# Nanobody mutations against a Leeuwenhoekiella lipocalin-like protein

The target was a lipocalin-like domain-containing protein from Leeuwenhoekiella, possibly a single domain of it. Its site combined polar strand residues with loops bearing aromatic and acidic side chains.

Target sequence: MLLTSNLNSCADQDLDDSVPAGEYSGTFEVTYPDGTTHDSPVTVTFEAGKTYSATGNEDRYPAGGSGTYTITDNQFKFSDENFWTAEFDWGLILNGNYAYTYKNKQLRLTKGGKDSATYTYTLNAE

Starting binder, a 114-residue nanobody: QVQLVETGGGLVQPGGSLRLSCTASGFDDDNNYMTWYRQAPGKQRELVAVIKSSSGRKNYTDSVRGRFTISRDNTKNMVYLQMNSLKPEDTAVYYCNVDFDYSWGQGTQVTVSS

The two are predicted to dock like this:
């Protein structure tokens, strides 16, 4: 049997440590197709049981969000469960599927496309 | 690249019913906000109904609560608006949206008139 230490070490790291729970702080940025940008401080907290909460600000850059998340296939997937009614860019809510990297305790989340706004969170573990 | 096609509008008498459909494509997750908006002549567009695709939670603007029902069919990538007890004040072009984006479809006209 060839399942020794390599399996345990890799499986635990891949499952447990893709992004550890805890409080993360840094900067949110959005860039719109016309080149307009907004950036501001943001905090995102990940709890046991795969829940999250993110701060928003009065200008909605970002708007915040809270709910559940999953991490699969190099995507950080957020399911916000708040009820939003105001007319603003709902891409500013931390919700949906983000490309991510996690390296040196820095989590970087990016969502958007070529012809749409780009939403970026650059966060450091506390 | 979300694309939206609204259908199902028409002319109905007060008290009548219509069911609107929205085909949404160009996205690949199941945790979106899907919404219906409407815009009456000379007025600003207003939110009518919202459904969170992951949980199925719904909400409505007060003027349609109890008369309109938003629903979704994940297997067909469809969102619907069942409109009952229609009033002349419901006359508008109806639009759907996904995660509120300033890109809109053509909409579908609903006219409630005697």
């Amino acid at each position: 049997m060839l399942l020794t230490s390599n399996l345990n070490s890799c499986a635990d790291q891949d499952l447990d440590d893709s992004v550890p729970a805890g409080e993360y702080s840094g900067t949110f940025e959005v860039t719109y197709p016309d080149g307009t940008t907004h950036d501001s401080p943001v905090t995102v907290t990940f709890e046991a049981g795969k829940t999250y909460s993110a701060t928003g600000n009065e200008d909605r850059y970002p708007a915040g969000g809270s709910g559940t998340y999953t991490i699969t296939d190099n995507q950080f997937k957020f399911s916000d469960e708040n009820f939003w009614t105001a007319e603003f860019d709902w891409g500013l809510i931390l919700n949906g599927n983000y490309a991510y990297t996690y390296k040196n305790k820095q989590l970087r989340l990016t969502k958007g496309g070529k012809d749409s706004a780009t939403y970026t969170y650059t966060l450091n573990a506390e | 690249q979300v694309q939206l096609v609204e259908t199902g509008g028409g002319l109905v008498q007060p008290g009548g019913s219509l069911r609107l459909s929205c085909t949404a494509s160009g996205f690949d997750d199941d945790n979106n906000y899907m919404t219906w908006y409407r815009q009456a002549p000379g007025k600003q567009r207003e939110l009518v109904a919202v459904i969170k695709s992951s949980s199925g939670r719904k909400n409505y603007t007060d003027s349609v609560r109890g008369r309109f029902t938003i629903s979704r069919d994940n297997t067909k990538n469809m969102v619907y608006l069942q409109m009952n007890s229609l009033k002349p004040e419901d006359t508008a072009v109806y639009y759907c949206n996904v995660d509120f984006d300033y890109s809109w479809g053509q909409g579908t006209q609903v006219t409630v008139s005697s």

Nothing was measured experimentally: all structures and binding outcomes were computational predictions. Numbering is sequential along each chain and follows no antibody scheme.

At the start, binder Tyr33 in CDR1 hydrogen-bonded to target Asp80 and the Asn82 backbone. CDR2 lay against target Phe83, while binder Phe100 in CDR3 met target Glu87, Phe88 and Trp90. Each round mutated the baseline, the best design so far.

## Round 1: Arg57 to Leu, Asn59 to Met

Predicted affinity following Arg57 to Leu and Asn59 to Met fell sharply from the starting level. Arg57 had hydrogen-bonded to the backbone of target Glu81, and Asn59 had rested on target Phe83. Leucine's side chain cannot make that bond, but the variant had no reliable pose to confirm a cause.

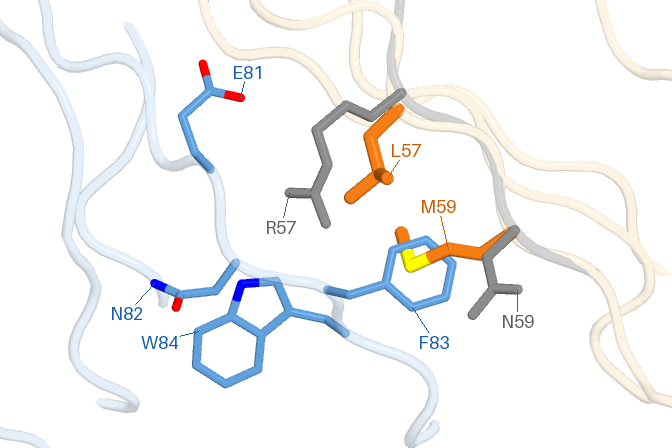
Arg57 to Leu and Asn59 to Met overlaid on the earlier pose, with old side chains gray, new ones orange and target residues, including Glu81 and Phe83, blue. Only one of the repeated predictions is pictured each time, with dashes for its possible hydrogen bonds; the discussion ignores those that don't recur across predictions.

## Round 2: Arg57 to Ser, Lys58 to Arg

Swapping in Ser57 and Arg58 left a weaker predicted binder. Lys58 had only grazed target Phe83, so the likelier cost was shortening Arg57, which had reached target Glu81. The variant's placement was too uncertain to check this.

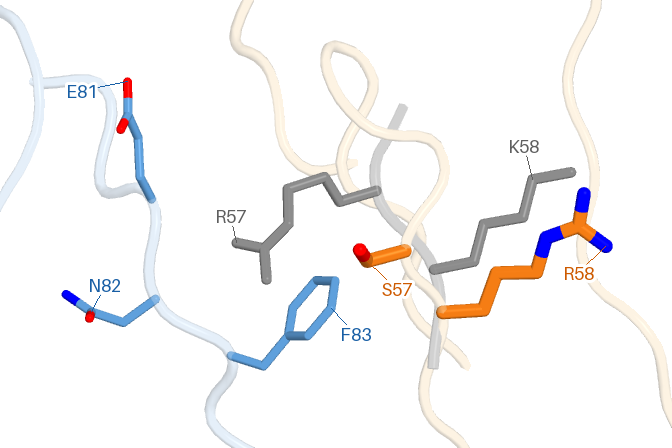
Arg57 to Ser and Lys58 to Arg, with target Glu81, Asn82 and Phe83.

## Round 3: Arg57 to Lys, Asn59 to Asp, Phe100 to Pro

Taken together, these mutations appeared to strongly disfavor modelled binding, and the starting design remained the baseline. No dependable pose emerged. Proline removed the ring that had met target Trp90 and may have distorted CDR3, while aspartate brought negative charge toward an already acidic loop.

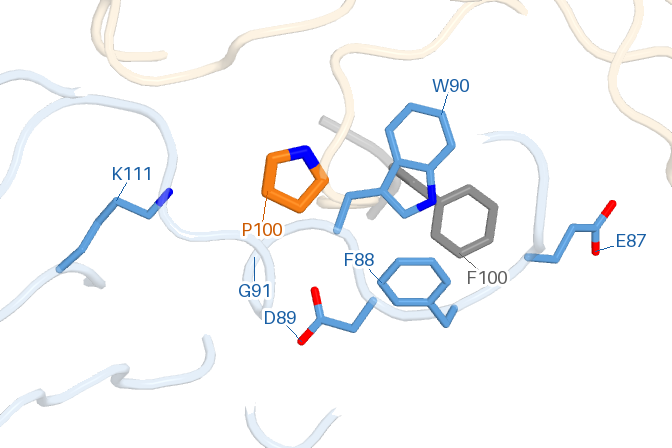
Phe100 to Pro overlaid on the earlier pose, with target Glu87, Phe88 and Trp90.

## Round 4: Tyr33 to Trp, Arg57 to Ile

Computed affinity increased after Tyr33 to Trp and Arg57 to Ile, and both entered the baseline. Trp33 kept tyrosine's contacts with target Trp90 and the Asp80 backbone but lost its other hydrogen bonds. Ile57 traded the bond to target Glu81 for nonpolar contact with Phe83.

The pose shifted, letting binder Asp29 form a salt bridge with target Lys77 and binder Asn59 bond to the backbone of target Trp84. The gain may have come from this repositioning as much as from either side chain.

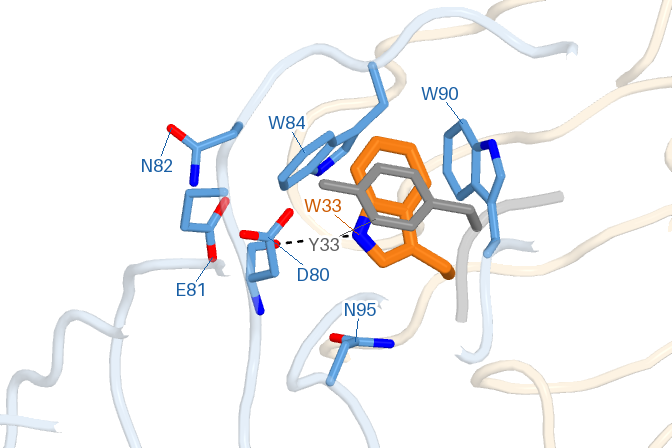
Tyr33 to Trp, with target Asp80, Asn82, Trp84 and Trp90.

## Round 5: Asn32 to Trp, Phe100 to Leu, Tyr102 to Arg

These swaps were predicted to leave the nanobody a weaker binder. Tyr102 had lain against target Lys111, Gly112, Ser116 and Tyr119, hydrogen-bonding to the last. In a shifted pose, Arg102 merely brushed target Tyr32, and binder Trp32 found no stable partner. Leu100 still reached target Trp90, making the lost tyrosine contacts a plausible cause.

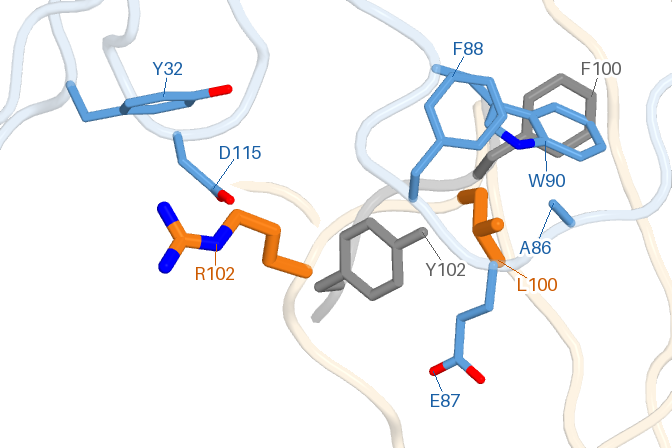
Tyr102 to Arg and Phe100 to Leu, with the old binder overlaid on the new pose beside target Tyr32, Phe88 and Trp90.

## Round 6: Asp29 to Asn, Asn31 to Lys, Tyr102 to Gly

As a set, these mutations weighed heavily against predicted binding. Asn29 lacked the charge that had paired with target Lys77, Lys31 replaced a residue fitted against target Ser79, and Gly102 had no ring to offer target Tyr119. Any of these could have mattered, as the complex could not be modelled with confidence.

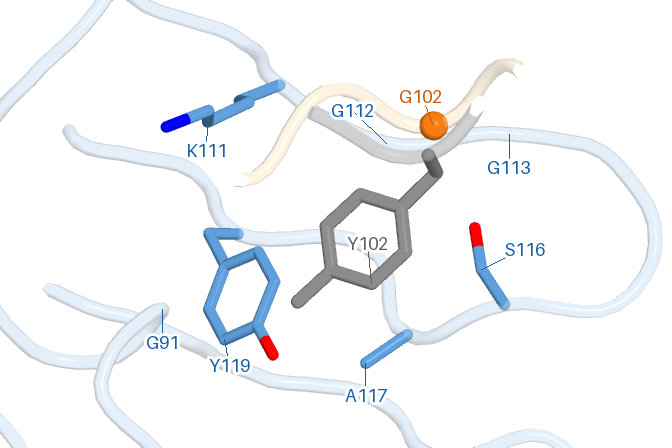
Tyr102 to Gly, with target Lys111, Ser116 and Tyr119.

## Round 7: Asp29 to Leu, Asn59 to Asp, Phe100 to Thr

Expected affinity with these mutations dropped far below the baseline. The old residues had supplied the salt bridge to target Lys77, the bond to the Trp84 backbone, and packing on Trp90 and Asn95. The replacements seemed poorly suited to those roles, though their contacts remained unresolved.

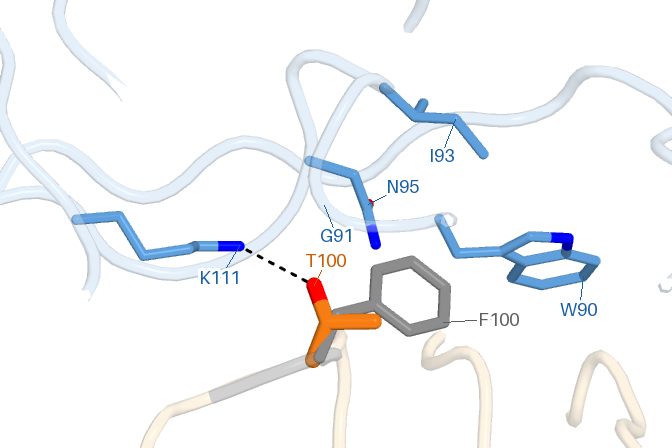
Phe100 to Thr, with target Trp90 and Asn95.

## Round 8: Val50 to Thr, Lys58 to Ile

Introducing Thr50 and Ile58 gave a weaker binder in the model. Position 50 still touched target Trp90, and position 58 still skimmed target Phe83, so their contacts explained little. A hydroxyl beside the indole may have been unfavorable, and binder Tyr102 also lost its packing against target Tyr119.

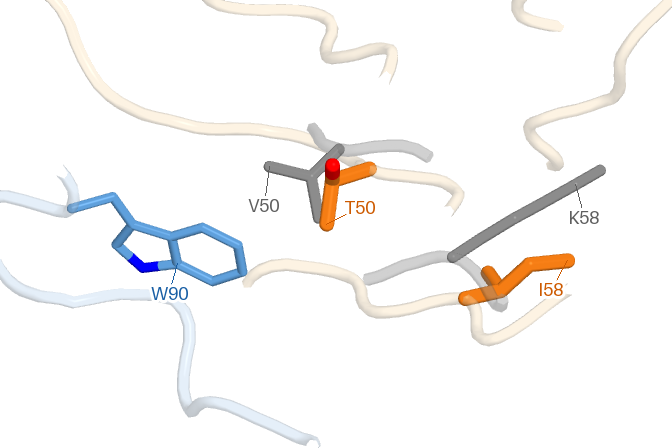
Val50 to Thr and Lys58 to Ile, with target Trp90.

## Round 9: Asn59 to Ser, Tyr102 to His

Taken as a pair, Asn59 to Ser and Tyr102 to His appeared highly unfavorable to computed binding. No trustworthy pose was found. The smaller side chains may have fallen short of the former hydrogen-bond partners, the target's Trp84 backbone and Tyr119.

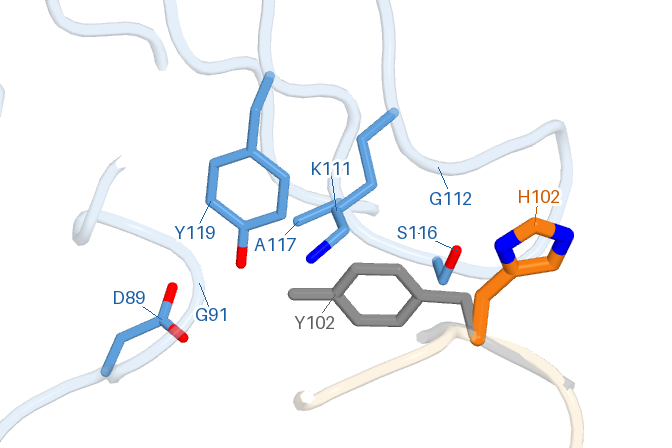
Tyr102 to His, with target Lys111, Ser116 and Tyr119.

## Round 10: Val50 to Phe, Asn59 to His

Predicted affinity decreased greatly following Val50 to Phe and Asn59 to His, so the round 4 baseline stood. Val50 had touched target Trp90, and Asn59 had met target Phe83 and Trp84. Added rings may have crowded this aromatic patch, although the variant could not be placed reliably.

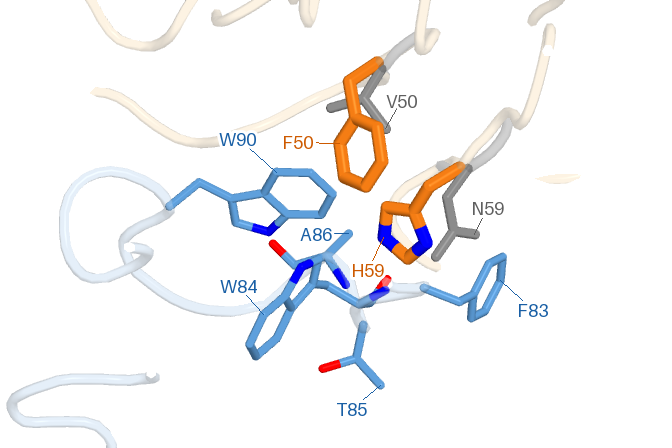
Val50 to Phe and Asn59 to His overlaid on the earlier pose, with target Phe83, Trp84 and Trp90.

## Round 11: Trp33 to Tyr, Ile57 to Arg, Asn59 to Val

These swaps produced a stronger predicted binder, which became the baseline. Tyr33 bonded to the side chain of target Asp80, where tryptophan had used the backbone, and Arg57 added a bond to the target's Asn82 backbone. Val59 exchanged asparagine's contacts for packing on target Ala86 and Trp90. Elsewhere, binder Asp30 replaced Asp29 as a partner of target Lys77.

Because positions 33 and 57 had reverted, Asn59 to Val alone accounted for the gain over the start, probably by fitting a compact nonpolar group against that patch.

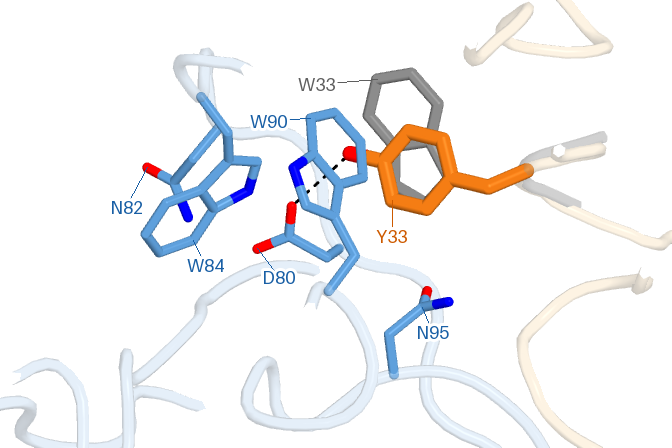
Trp33 to Tyr, with target Asp80, Trp90 and Asn95.

## Round 12: Tyr33 to Leu, Val59 to Leu, Asp101 to Arg

In combination, these mutations appeared to strongly disfavor predicted binding. With no credible pose, only the old contacts offered clues. Asp101 had hydrogen-bonded to target Asn97 and paired with Lys111, which arginine would tend to repel. Leu33 lacked the hydroxyl for target Asp80, and Leu59 added bulk.

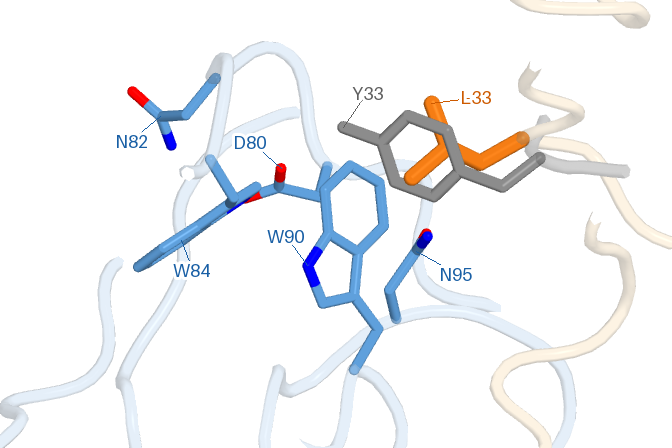
Tyr33 to Leu, with target Asp80, Trp90 and Asn95.

## Round 13: Asp101 to Lys, Ser103 to Thr

Modelled affinity declined from the baseline after Asp101 to Lys and Ser103 to Thr. The binder adopted a different pose, with Lys101 giving up target Asn97 and Lys111 for faint contact with Asp89 and Tyr119. Position 103 had no lasting contact before or after, pointing to the charge reversal as the likelier cause.

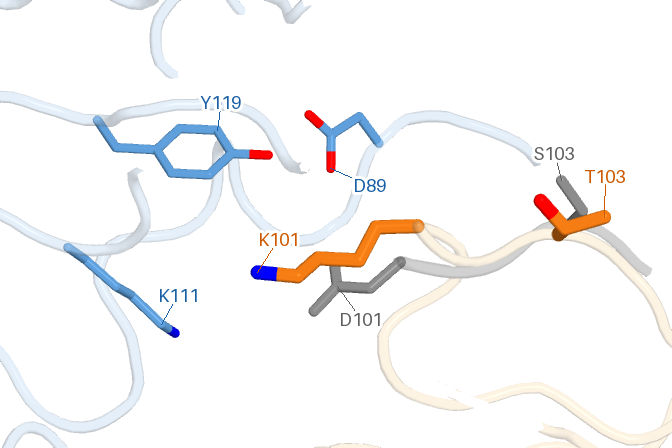
Asp101 to Lys and Ser103 to Thr, with the old binder overlaid on the new pose beside target Asp89, Lys111 and Tyr119.

## Round 14: Lys52 to Gly, Asp101 to Lys

Swapping in Gly52 and Lys101 left a much weaker predicted binder. Glycine lost the bond from Lys52 to the backbone of target Asp80. In a shifted pose, Lys101 found a salt bridge with target Asp115, which apparently could not make up for the contacts given up.

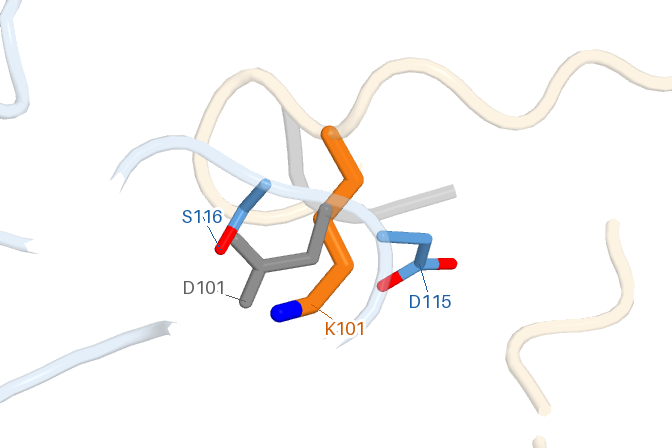
Asp101 to Lys, with the old binder overlaid on the new pose beside target Asp115 and Ser116.

## Round 15: Asn32 to Gln, Phe100 to Ile

Together, Asn32 to Gln and Phe100 to Ile were computed to disfavor binding severely. Gln32 lost asparagine's hydrogen bonds to target Asn95 and the Asp80 backbone. Ile100 left target Trp90 and Gly91 and only grazed Lys111. Both swaps broadly preserved polarity, suggesting that length or shape mattered.

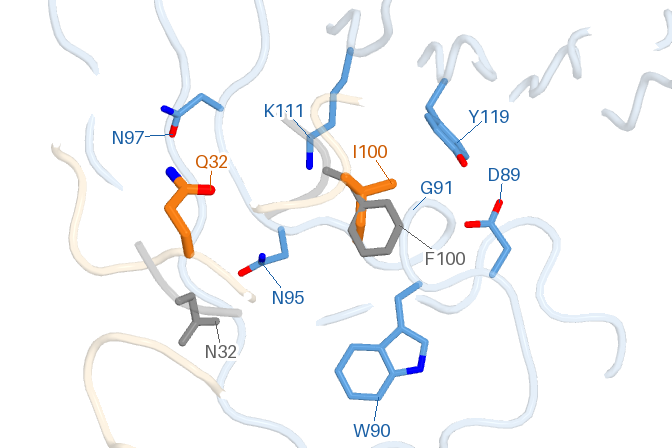
Asn32 to Gln and Phe100 to Ile, with target Trp90, Gly91, Asn95 and Lys111.

## Round 16: Asp30 to Asn, Val59 to Thr

Predicted affinity rose above the round 11 baseline following Asp30 to Asn and Val59 to Thr, and both were kept. Thr59, shaped much like valine, stayed against target Ala86 and Trp90. Asn30 lost the salt bridge to target Lys77, and binder Asn32 lost its hydrogen bonds. In return, binder Asn31 bonded to target Ser79 and Glu81, and binder Tyr33 settled against target Asp80. This rearrangement may explain the gain, but neither mutation was tested alone.

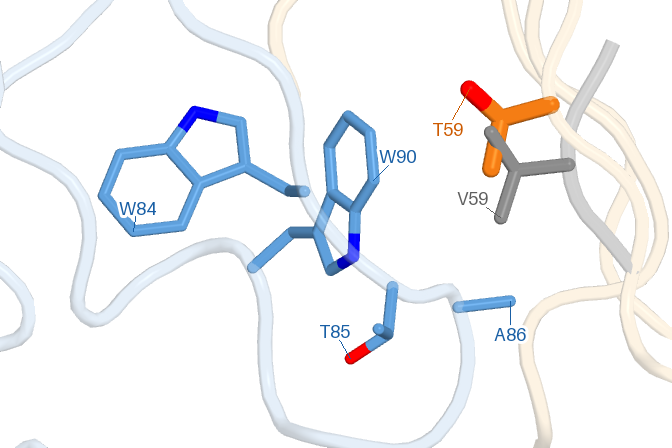
Val59 to Thr, with target Trp84, Thr85, Ala86 and Trp90.

## The resulting design: Asp30 to Asn, Asn59 to Thr

The round 16 design was the best overall. It was predicted to bind far better than the start, despite differing only at positions 30 and 59.

Final sequence: QVQLVETGGGLVQPGGSLRLSCTASGFDDNNNYMTWYRQAPGKQRELVAVIKSSSGRKTYTDSVRGRFTISRDNTKNMVYLQMNSLKPEDTAVYYCNVDFDYSWGQGTQVTVSS

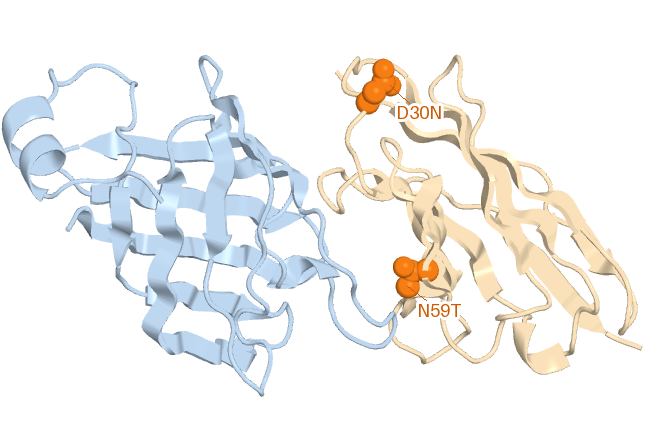
The final complex, with the target pale blue, the binder pale orange and side chains that differ from the start as orange spheres.

## What this target wants from a binder

The predictions favored packing around target Trp90, supplied by binder Tyr33, Leu47, Val50 and a small beta-branched residue, valine or threonine, at 59. They also favored hydrogen-bond donors facing the target backbone from Asp80 to Asn82: binder Tyr33, Lys52 and Arg57, although Trp33 with Ile57 was a workable alternative. Acidic side chains suited the target's lysines, with binder Asp29 and Asp99 at target Lys77 and binder Asp101 at target Lys111. Binder position 30 did not need a charge.

The predictions argued against a positive charge at binder position 101, against Met, Leu, His, Asp or Ser at 59, and against replacing Val50, Phe100 or Tyr102. Each of those changes came with other mutations, so the cautions apply most firmly to the combinations tried.